The target is a gamma-glutamylcyclotransferase AIG2-like domain-containing protein from Micromonosporaceae.

Target sequence: MPMLFSYGTLRDPAVQQATFGRLLTGQGDHLPGYAVTMLEITDPDVLAVSGQTHHPILVETGDEADSVPGAVFELTDDELVAADGYEVDDYYRVLVSLASGIRAWVYVAATP

Starting nanobody, numbered sequentially along the chain: EVQLVESGGGLVQAGGSLRLSCVASGIDIEYRRLAWYRQPPGNERDWVATIVGYLEVYADSVKGRFTVSRDNAKNTLYLQMNSLEPEDTATYYCWDYRGRIWGQGTLVTVSS

Backbone model:
């Protein structure tokens, strides 16, 4: 059973219901060695459309003192595909080790 | 449909404090990625702070003086601004990353 770590919107029960057709049972966990930081948007076409200049991304810092709090959920393979569909906007997933020792997928931002 | 309505702006003397509010509807702010931006008179919008889950990221110019927070019961994002300086004078906007929507803004004027 694939495990998914979420620090953001997939923790929302309304999103879970819409995406998976059920509420997920999760447990609190942390992703060590990562931080949420801001990527500066420099593409003039993107800036002109939205006016936003900074986009949050999850980055590996290499510093074990850094940690991202979140929750880990057990999904079916079909549910993991559904999560991919929800995160399609500029995110892809990588497999990581959580503080608990659980191996889980997490979505990282490639670019805005 | 997502709506964001900022309030709490006004005239304040340098060194003073002000708390801005951004009331959200159409989303649950507890799990949402949201930001505060500001637009100084005659200038482009500048990023101020972003909240992602339980994490907060700040622009260097406001770090230590500004605090972003949420009240989930009121579905409201706050920006607490302390030690205000004349360069903090701007119209302040909240931004929803997923909905790509801005509020209408609230004007903060810091007099010397």
């Amino acid at each position: 059973m694939p495990m998914l770590f979420s620090y953001g919107t997939l923790r929302d029960p309304a999103v879970q219901q819409a995406t998976f057709g059920r509420l997920l049972t999760g447990q609190g966990d942390h992703l060590p060695g990562y931080a949420v930081t801001m990527l500066e948007i420099t593409d003039p076409d993107v800036l002109a459309v939205s006016g936003q200049t900074h986009h949050p991304i999850l980055v590996e810092t290499g510093d074990e003192a850094d940690s991202v709090p979140g929750a880990v959920f057990e999904l079916t393979d079909d549910e993991l595909v559904a999560a991919d569909g929800y995160e399609v906007d500029d995110y892809y997933r990588v497999l990581v080790s959580l503080a608990s020792g659980i191996r889980a997928w997490v979505y990282v931002a490639a670019t805005p | 449909e997502v709506q964001l309505v900022e309030s709490g702006g006004g005239l304040v003397q340098a060194g003073g404090s002000l708390r801005l509010s951004c009331v959200a509807s159409g989303i649950d702010i507890e799990y949402r990625r949201l930001a505060w931006y500001r637009q100084p008179p005659g200038n482009e919008r500048d990023w101020v702070a972003t909240i992602v889950g339980y994490l907060e990221v700040y622009a260097d110019s406001v770090k230590g003086r500004f605090t972003v927070s949420r009240d989930n019961a009121k579905n409201t994002l706050y920006l607490q601004m302390n030690s205000l300086e004349p360069e903090d004078t701007a119209t302040y906007y909240c931004w929803d990353y997923r909905g790509r929507i801005w509020g209408q803004g609230t004007l903060v004027t810091v007099s010397s």

Every structure and every binding outcome described here was computed, by modelling the interfaces and scoring them, and none was measured.

The first candidate combined D28N/Y31S/Y54F, two substitutions in CDR1 and one in CDR2. In the starting design, D28 sat close to the target's D12, two negative charges near each other. Y31 made a backbone hydrogen bond to T9 and laid its side chain against R11 and D12, while Y54 only grazed R11. According to the prediction, D28N/Y31S/Y54F made the binder much worse at holding the target. The model no longer settled on a trustworthy arrangement, so there were no new contacts to read. With three changes made at once, the loss can't be assigned to any one of them.

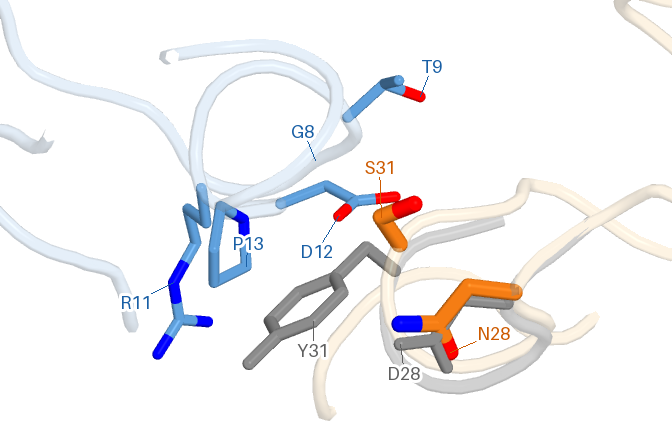
D28N and Y31S laid onto the earlier design's pose, near target residues G8, T9, R11, D12 and P13, with old side chains in gray, new ones in orange and the target in blue. The close-ups each come from a single predicted structure, whose polar contacts are dashed; the text counts only contacts that most of the models share.

The next candidate changed only Y31, to valine. The tyrosine it replaced was the one bonded through its backbone to T9 and resting on R11 and D12. Introduce Y31V and what you got was a steep predicted decline in binding, again without a dependable pose. Valine is greasy but small and has no ring, so it probably could not replace the broad aromatic surface that tyrosine offered.

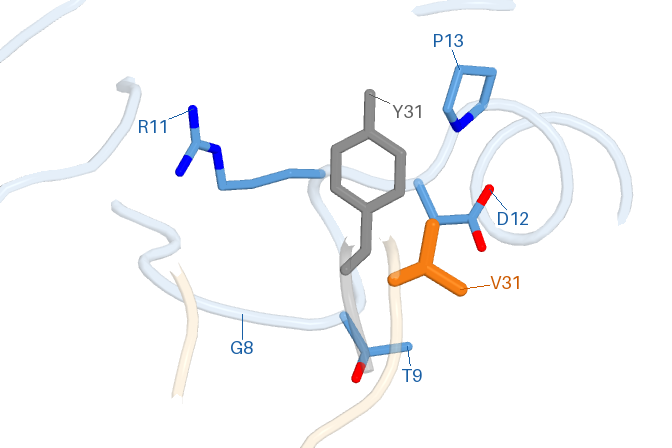
Y31V laid onto the earlier design's pose, with target residues G8, T9, R11, D12 and P13.

Y54N came next, in CDR2. The tyrosine there made only a glancing contact with R11. What was modeled in this case was Y54N, and it appeared to impair binding to the target severely. No reliable placement emerged. So slight a contact doesn't explain so large a loss, and the cause stays open.

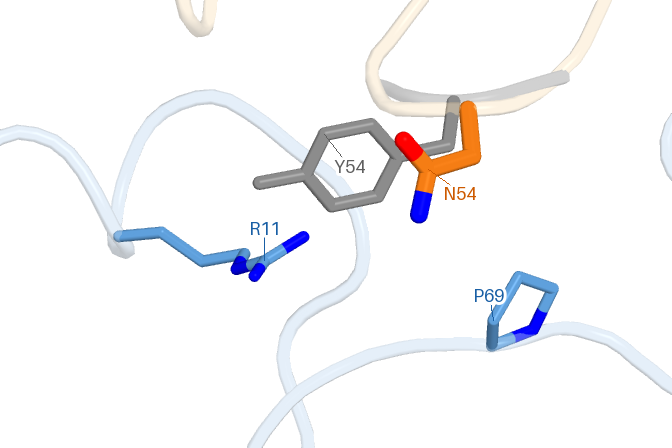
Y54N laid onto the earlier design's pose, with target residues R11 and P69.

R32S replaced a long, charged CDR1 side chain that had no steady contact with the target. As far as binding the target goes, R32S was predicted to be beneficial, and it became part of the working design. S32 brushed T9, and elsewhere Y54 now rested on P69. Swapping an idle charged chain for a small polar one may have let the neighboring loops sit closer.

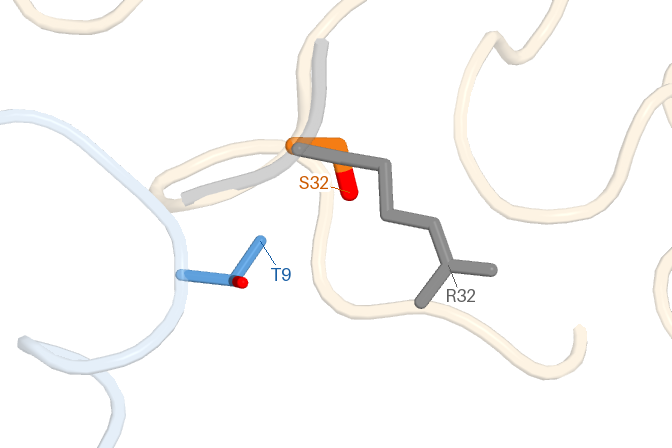
R32S, with target residue T9.

In CDR3, Y97K replaced a tyrosine that lay against Q52, H55 and P56 and whose side chain hydrogen-bonded to the backbone of H54. For variant Y97K, the predicted affinity showed a large loss, and the model had no arrangement it could trust. Lysine is flexible, charged and has no ring, so it was likely a poor substitute for an aromatic residue lying against a proline and a histidine.

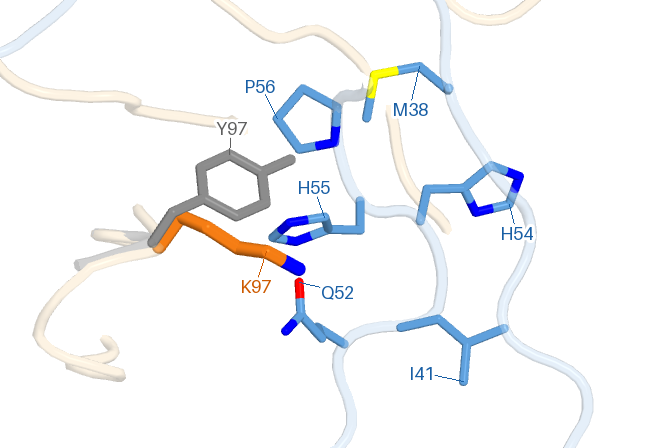
Y97K laid onto the earlier design's pose, with target residues M38, I41, Q52, H54, H55 and P56.

R100Y also fell in CDR3, where R100 lightly touched V49, S50 and Q52. Variant R100Y was annotated, by prediction, as strongly affinity-lowering. Its position on the target could not be modelled with confidence. The loss of a positive, hydrogen-bonding side chain may have mattered, though the arginine's faint contacts give that idea little support.

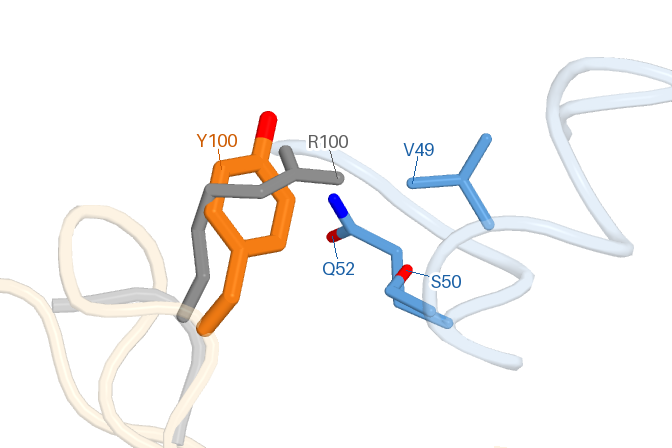
R100Y laid onto the earlier design's pose, with target residues V49, S50 and Q52.

The next candidate carried E30Y/W95Q/R98L. E30 barely reached R11. W95 covered S50 and Q52 and hydrogen-bonded to Q52, while R98 lay on Y86 and hydrogen-bonded to both its side chain and its backbone. According to the prediction, E30Y/W95Q/R98L made the binder far worse at holding the target, with no credible pose. The set removed a large aromatic and a charged hydrogen-bonding residue together, which plausibly hurt, but the shares can't be separated.

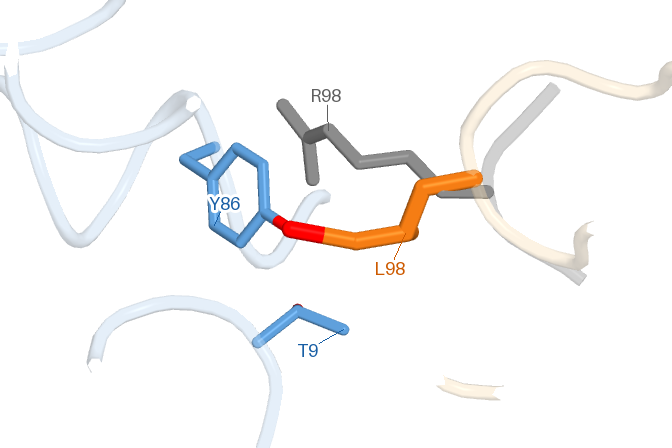
R98L, with target residues T9 and Y86.

Y31S then appeared alone. In the working design, Y31 rested on R11, D12 and P13. Introduce Y31S and what you got was a large predicted decline in binding, with no interface the model could stand behind. Serine is polar but tiny, so the likeliest problem was the missing aromatic surface.

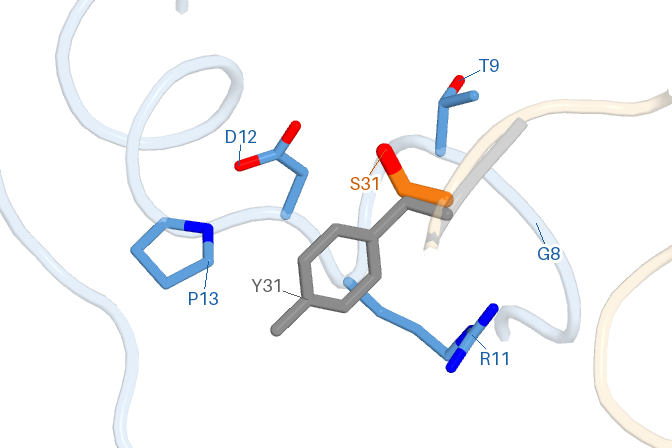
Y31S laid onto the earlier design's pose, with target residues G8, T9, R11, D12 and P13.

Y31T tested a slightly bulkier side chain against the same three target residues, R11, D12 and P13. What was modeled in this case was Y31T, and it appeared to impair binding to the target badly. The pose was lost here too. Threonine has a hydroxyl and a methyl group but no ring, which again suggests that the ring was what counted.

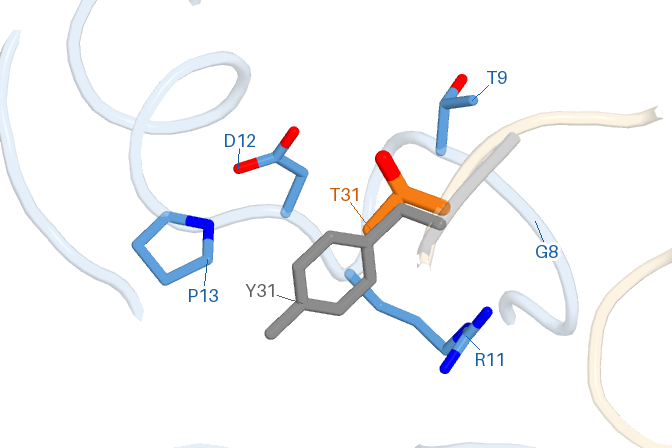
Y31T laid onto the earlier design's pose, with target residues G8, T9, R11, D12 and P13.

Another triple followed, D28H/Y97W/R98L. D28 was still close to D12, Y97 still lay on Q52, H55 and P56 with its bond to the backbone of H54, and R98 still held Y86. As far as binding the target goes, D28H/Y97W/R98L was predicted to be heavily detrimental, and no convincing placement came out. Leucine cannot make arginine's hydrogen bonds, which may have contributed, but nothing here isolates one change from the others.

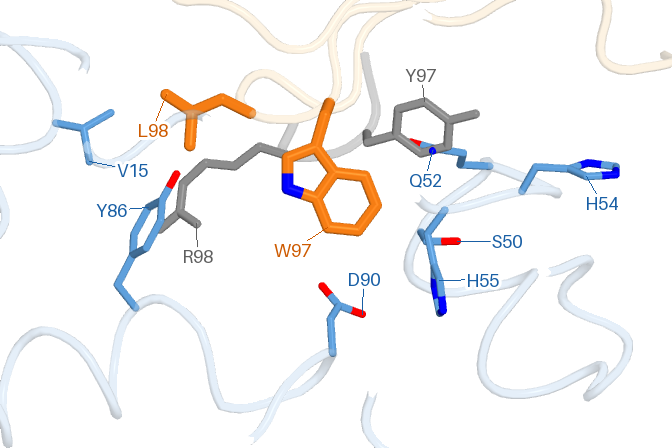
Y97W and R98L, with target residues V15, S50, Q52, H54, H55, Y86 and D90.

S32N/R33V/G53D touched two CDR1 positions and one in CDR2. S32 brushed T9, R33 hydrogen-bonded to Y91, and G53 skimmed Y7 and R11. For variant S32N/R33V/G53D, the predicted affinity showed a loss, this time with a readable pose. N32 still only brushed T9, V33 merely grazed P56, and D53 lay against P69. R98 gained contact with T9, but T50 and V52 both came away from P56. That lost packing may be part of the reason, and the blame can't be divided among the three.

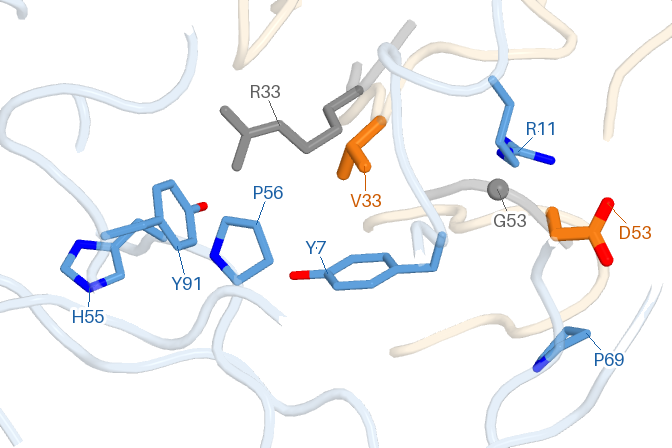
R33V and G53D, with target residues Y7, R11, H55, P56, P69 and Y91.

Y31F removed only the hydroxyl from the tyrosine resting on R11, D12 and P13. Variant Y31F was annotated, by prediction, as affinity-lowering. F31 kept all three contacts and also paired with T9, backbone to backbone, while Y97 lost its hydrogen bond to the backbone of H54. The contacts at position 31 itself don't explain the drop.

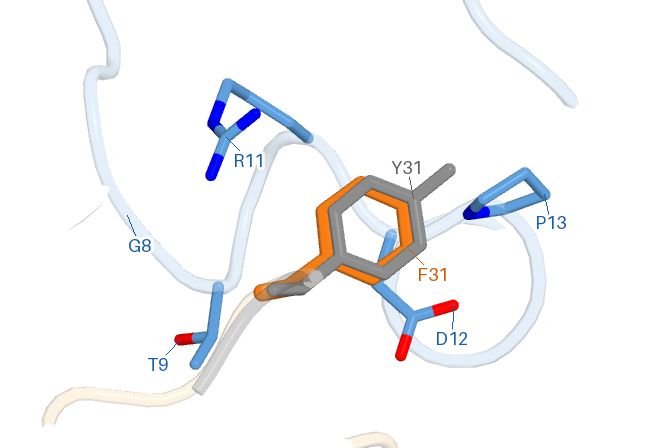
Y31F, with target residues G8, T9, R11, D12 and P13.

R33F replaced the arginine that hydrogen-bonded to Y91. According to the prediction, R33F made the binder better at holding the target, and the substitution joined the working design. F33 settled against Y7 and G8. W95 lost its contact with S50, and Y97 its bond to the backbone of H54. An aromatic side chain beside the target's Y7 probably outweighed those losses.

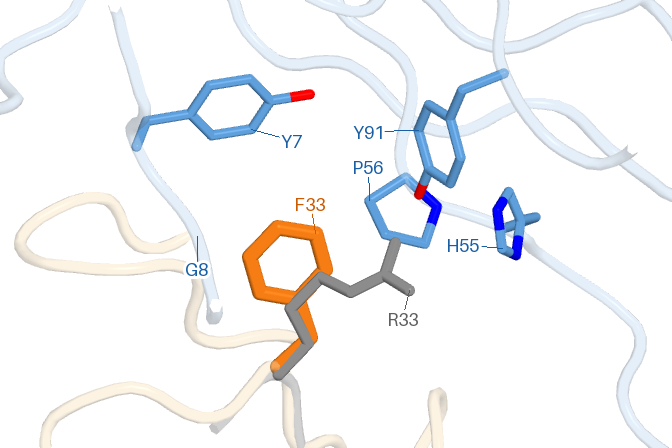
R33F, with target residues Y7, G8, H55, P56 and Y91.

The next candidate joined D28T/Y31F/Y54D. D28 sat near the like-charged D12, Y31 covered R11, D12 and P13, and Y54 had no steady contact. Introduce D28T/Y31F/Y54D and what you got was a predicted improvement in binding, so all three were kept. T28 hydrogen-bonded to D12, F31 kept its packing and paired with the backbone of T9, and D54 just touched P69. W102 lost its contact with G51. Trading a charge clash for a hydrogen bond at D12 is a plausible contributor, but the gain belongs to the trio.

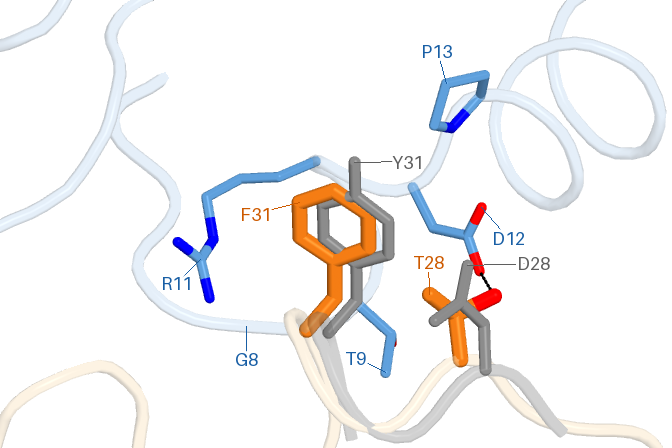
Y31F and D28T, with target residues G8, T9, R11, D12 and P13.

V57I lengthened a CDR2 side chain that rested on M38. What was modeled in this case was V57I, and it appeared to leave binding to the target about the same, so the working design stayed as it was. I57 reached V36, T37 and M38, while L55 let go of V68. The extra greasy contact may simply have been offset by that loss.

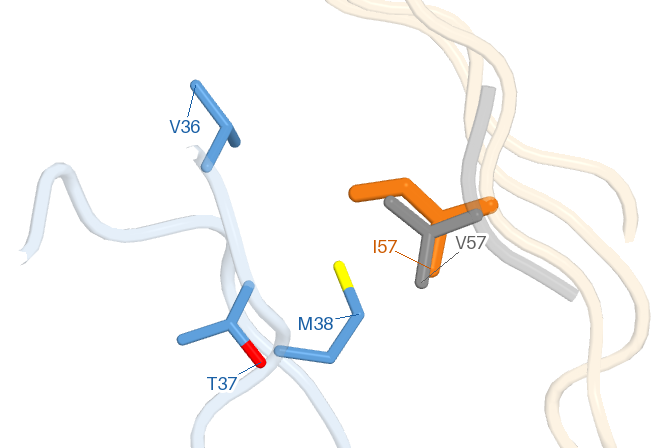
V57I, with target residues V36, T37 and M38.

F31R put a positive charge where F31 had covered R11, D12 and P13 and paired with T9. As far as binding the target goes, F31R was predicted to be severely detrimental. R31 formed a salt bridge with D12 but also sat close to R11, its own charge. T28 lost its hydrogen bond to D12, and R100 lost one to S50. One salt bridge probably couldn't make up for the lost aromatic surface.

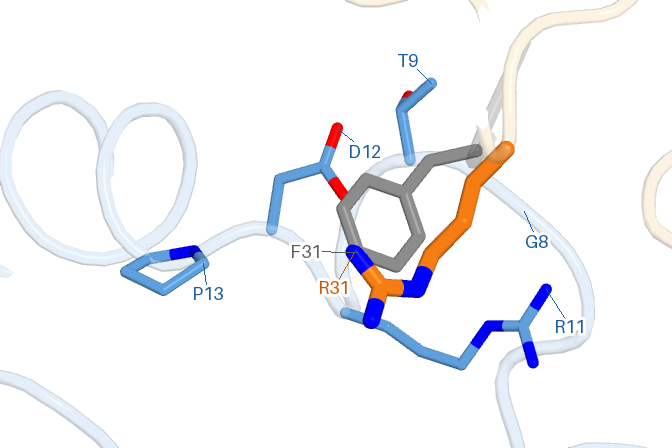
F31R, with target residues G8, T9, R11, D12 and P13.

T50V replaced a CDR2 threonine that lay against M38 and P56. For variant T50V, the predicted affinity showed a loss. V50 kept M38 but not P56, and R100 lost its hydrogen bond to S50. New hydrogen bonds from D46 to T53 and from W47 to H54 did not rescue it. The weaker hold on P56 may be the reason.

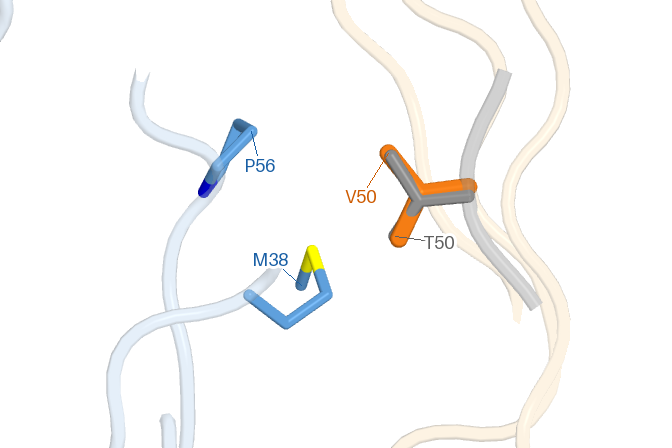
T50V, with target residues M38 and P56.

That left the D28T/Y31F/Y54D candidate, built on R32S and R33F, as the best overall. It was predicted to bind far better than the starting design, though its modelled interface is only moderately confident.

Final sequence: EVQLVESGGGLVQAGGSLRLSCVASGITIEFSFLAWYRQPPGNERDWVATIVGDLEVYADSVKGRFTVSRDNAKNTLYLQMNSLEPEDTATYYCWDYRGRIWGQGTLVTVSS

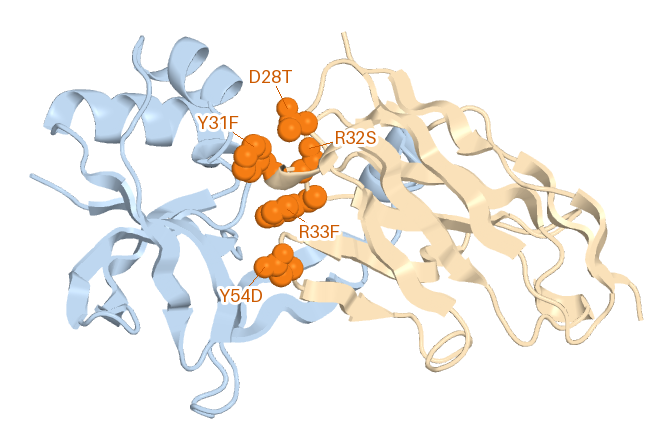
The whole final complex, with the target in pale blue, the binder in pale orange and the side chains that differ from the start as orange spheres.

What do the predictions favor against this target? Position 31 gives the clearest lesson: it wants a flat aromatic over R11, D12 and P13. Serine, threonine, valine and arginine all failed badly there. Phenylalanine lost ground alone but was accepted later alongside other changes, so the choice between it and tyrosine depends on context. Position 33 favors phenylalanine against Y7 and G8. Position 28, facing D12, seems better served by a neutral hydrogen-bonding residue such as threonine than by another acid, though it was only ever changed in company.

In CDR2, threonine at 50 suits M38 and P56 better than valine, and 57 accepts either valine or isoleucine against the greasy patch around M38. Position 54 is unsettled: asparagine failed alone, while aspartate passed within a group. In CDR3, keep tyrosine at 97, where lysine failed, and arginine at 100. W95 and R98 look worth keeping for their contacts with Q52 and Y86, but they were only changed in combinations. Above all, avoid small or charged side chains at 31, and long charged ones at 32 that find no partner.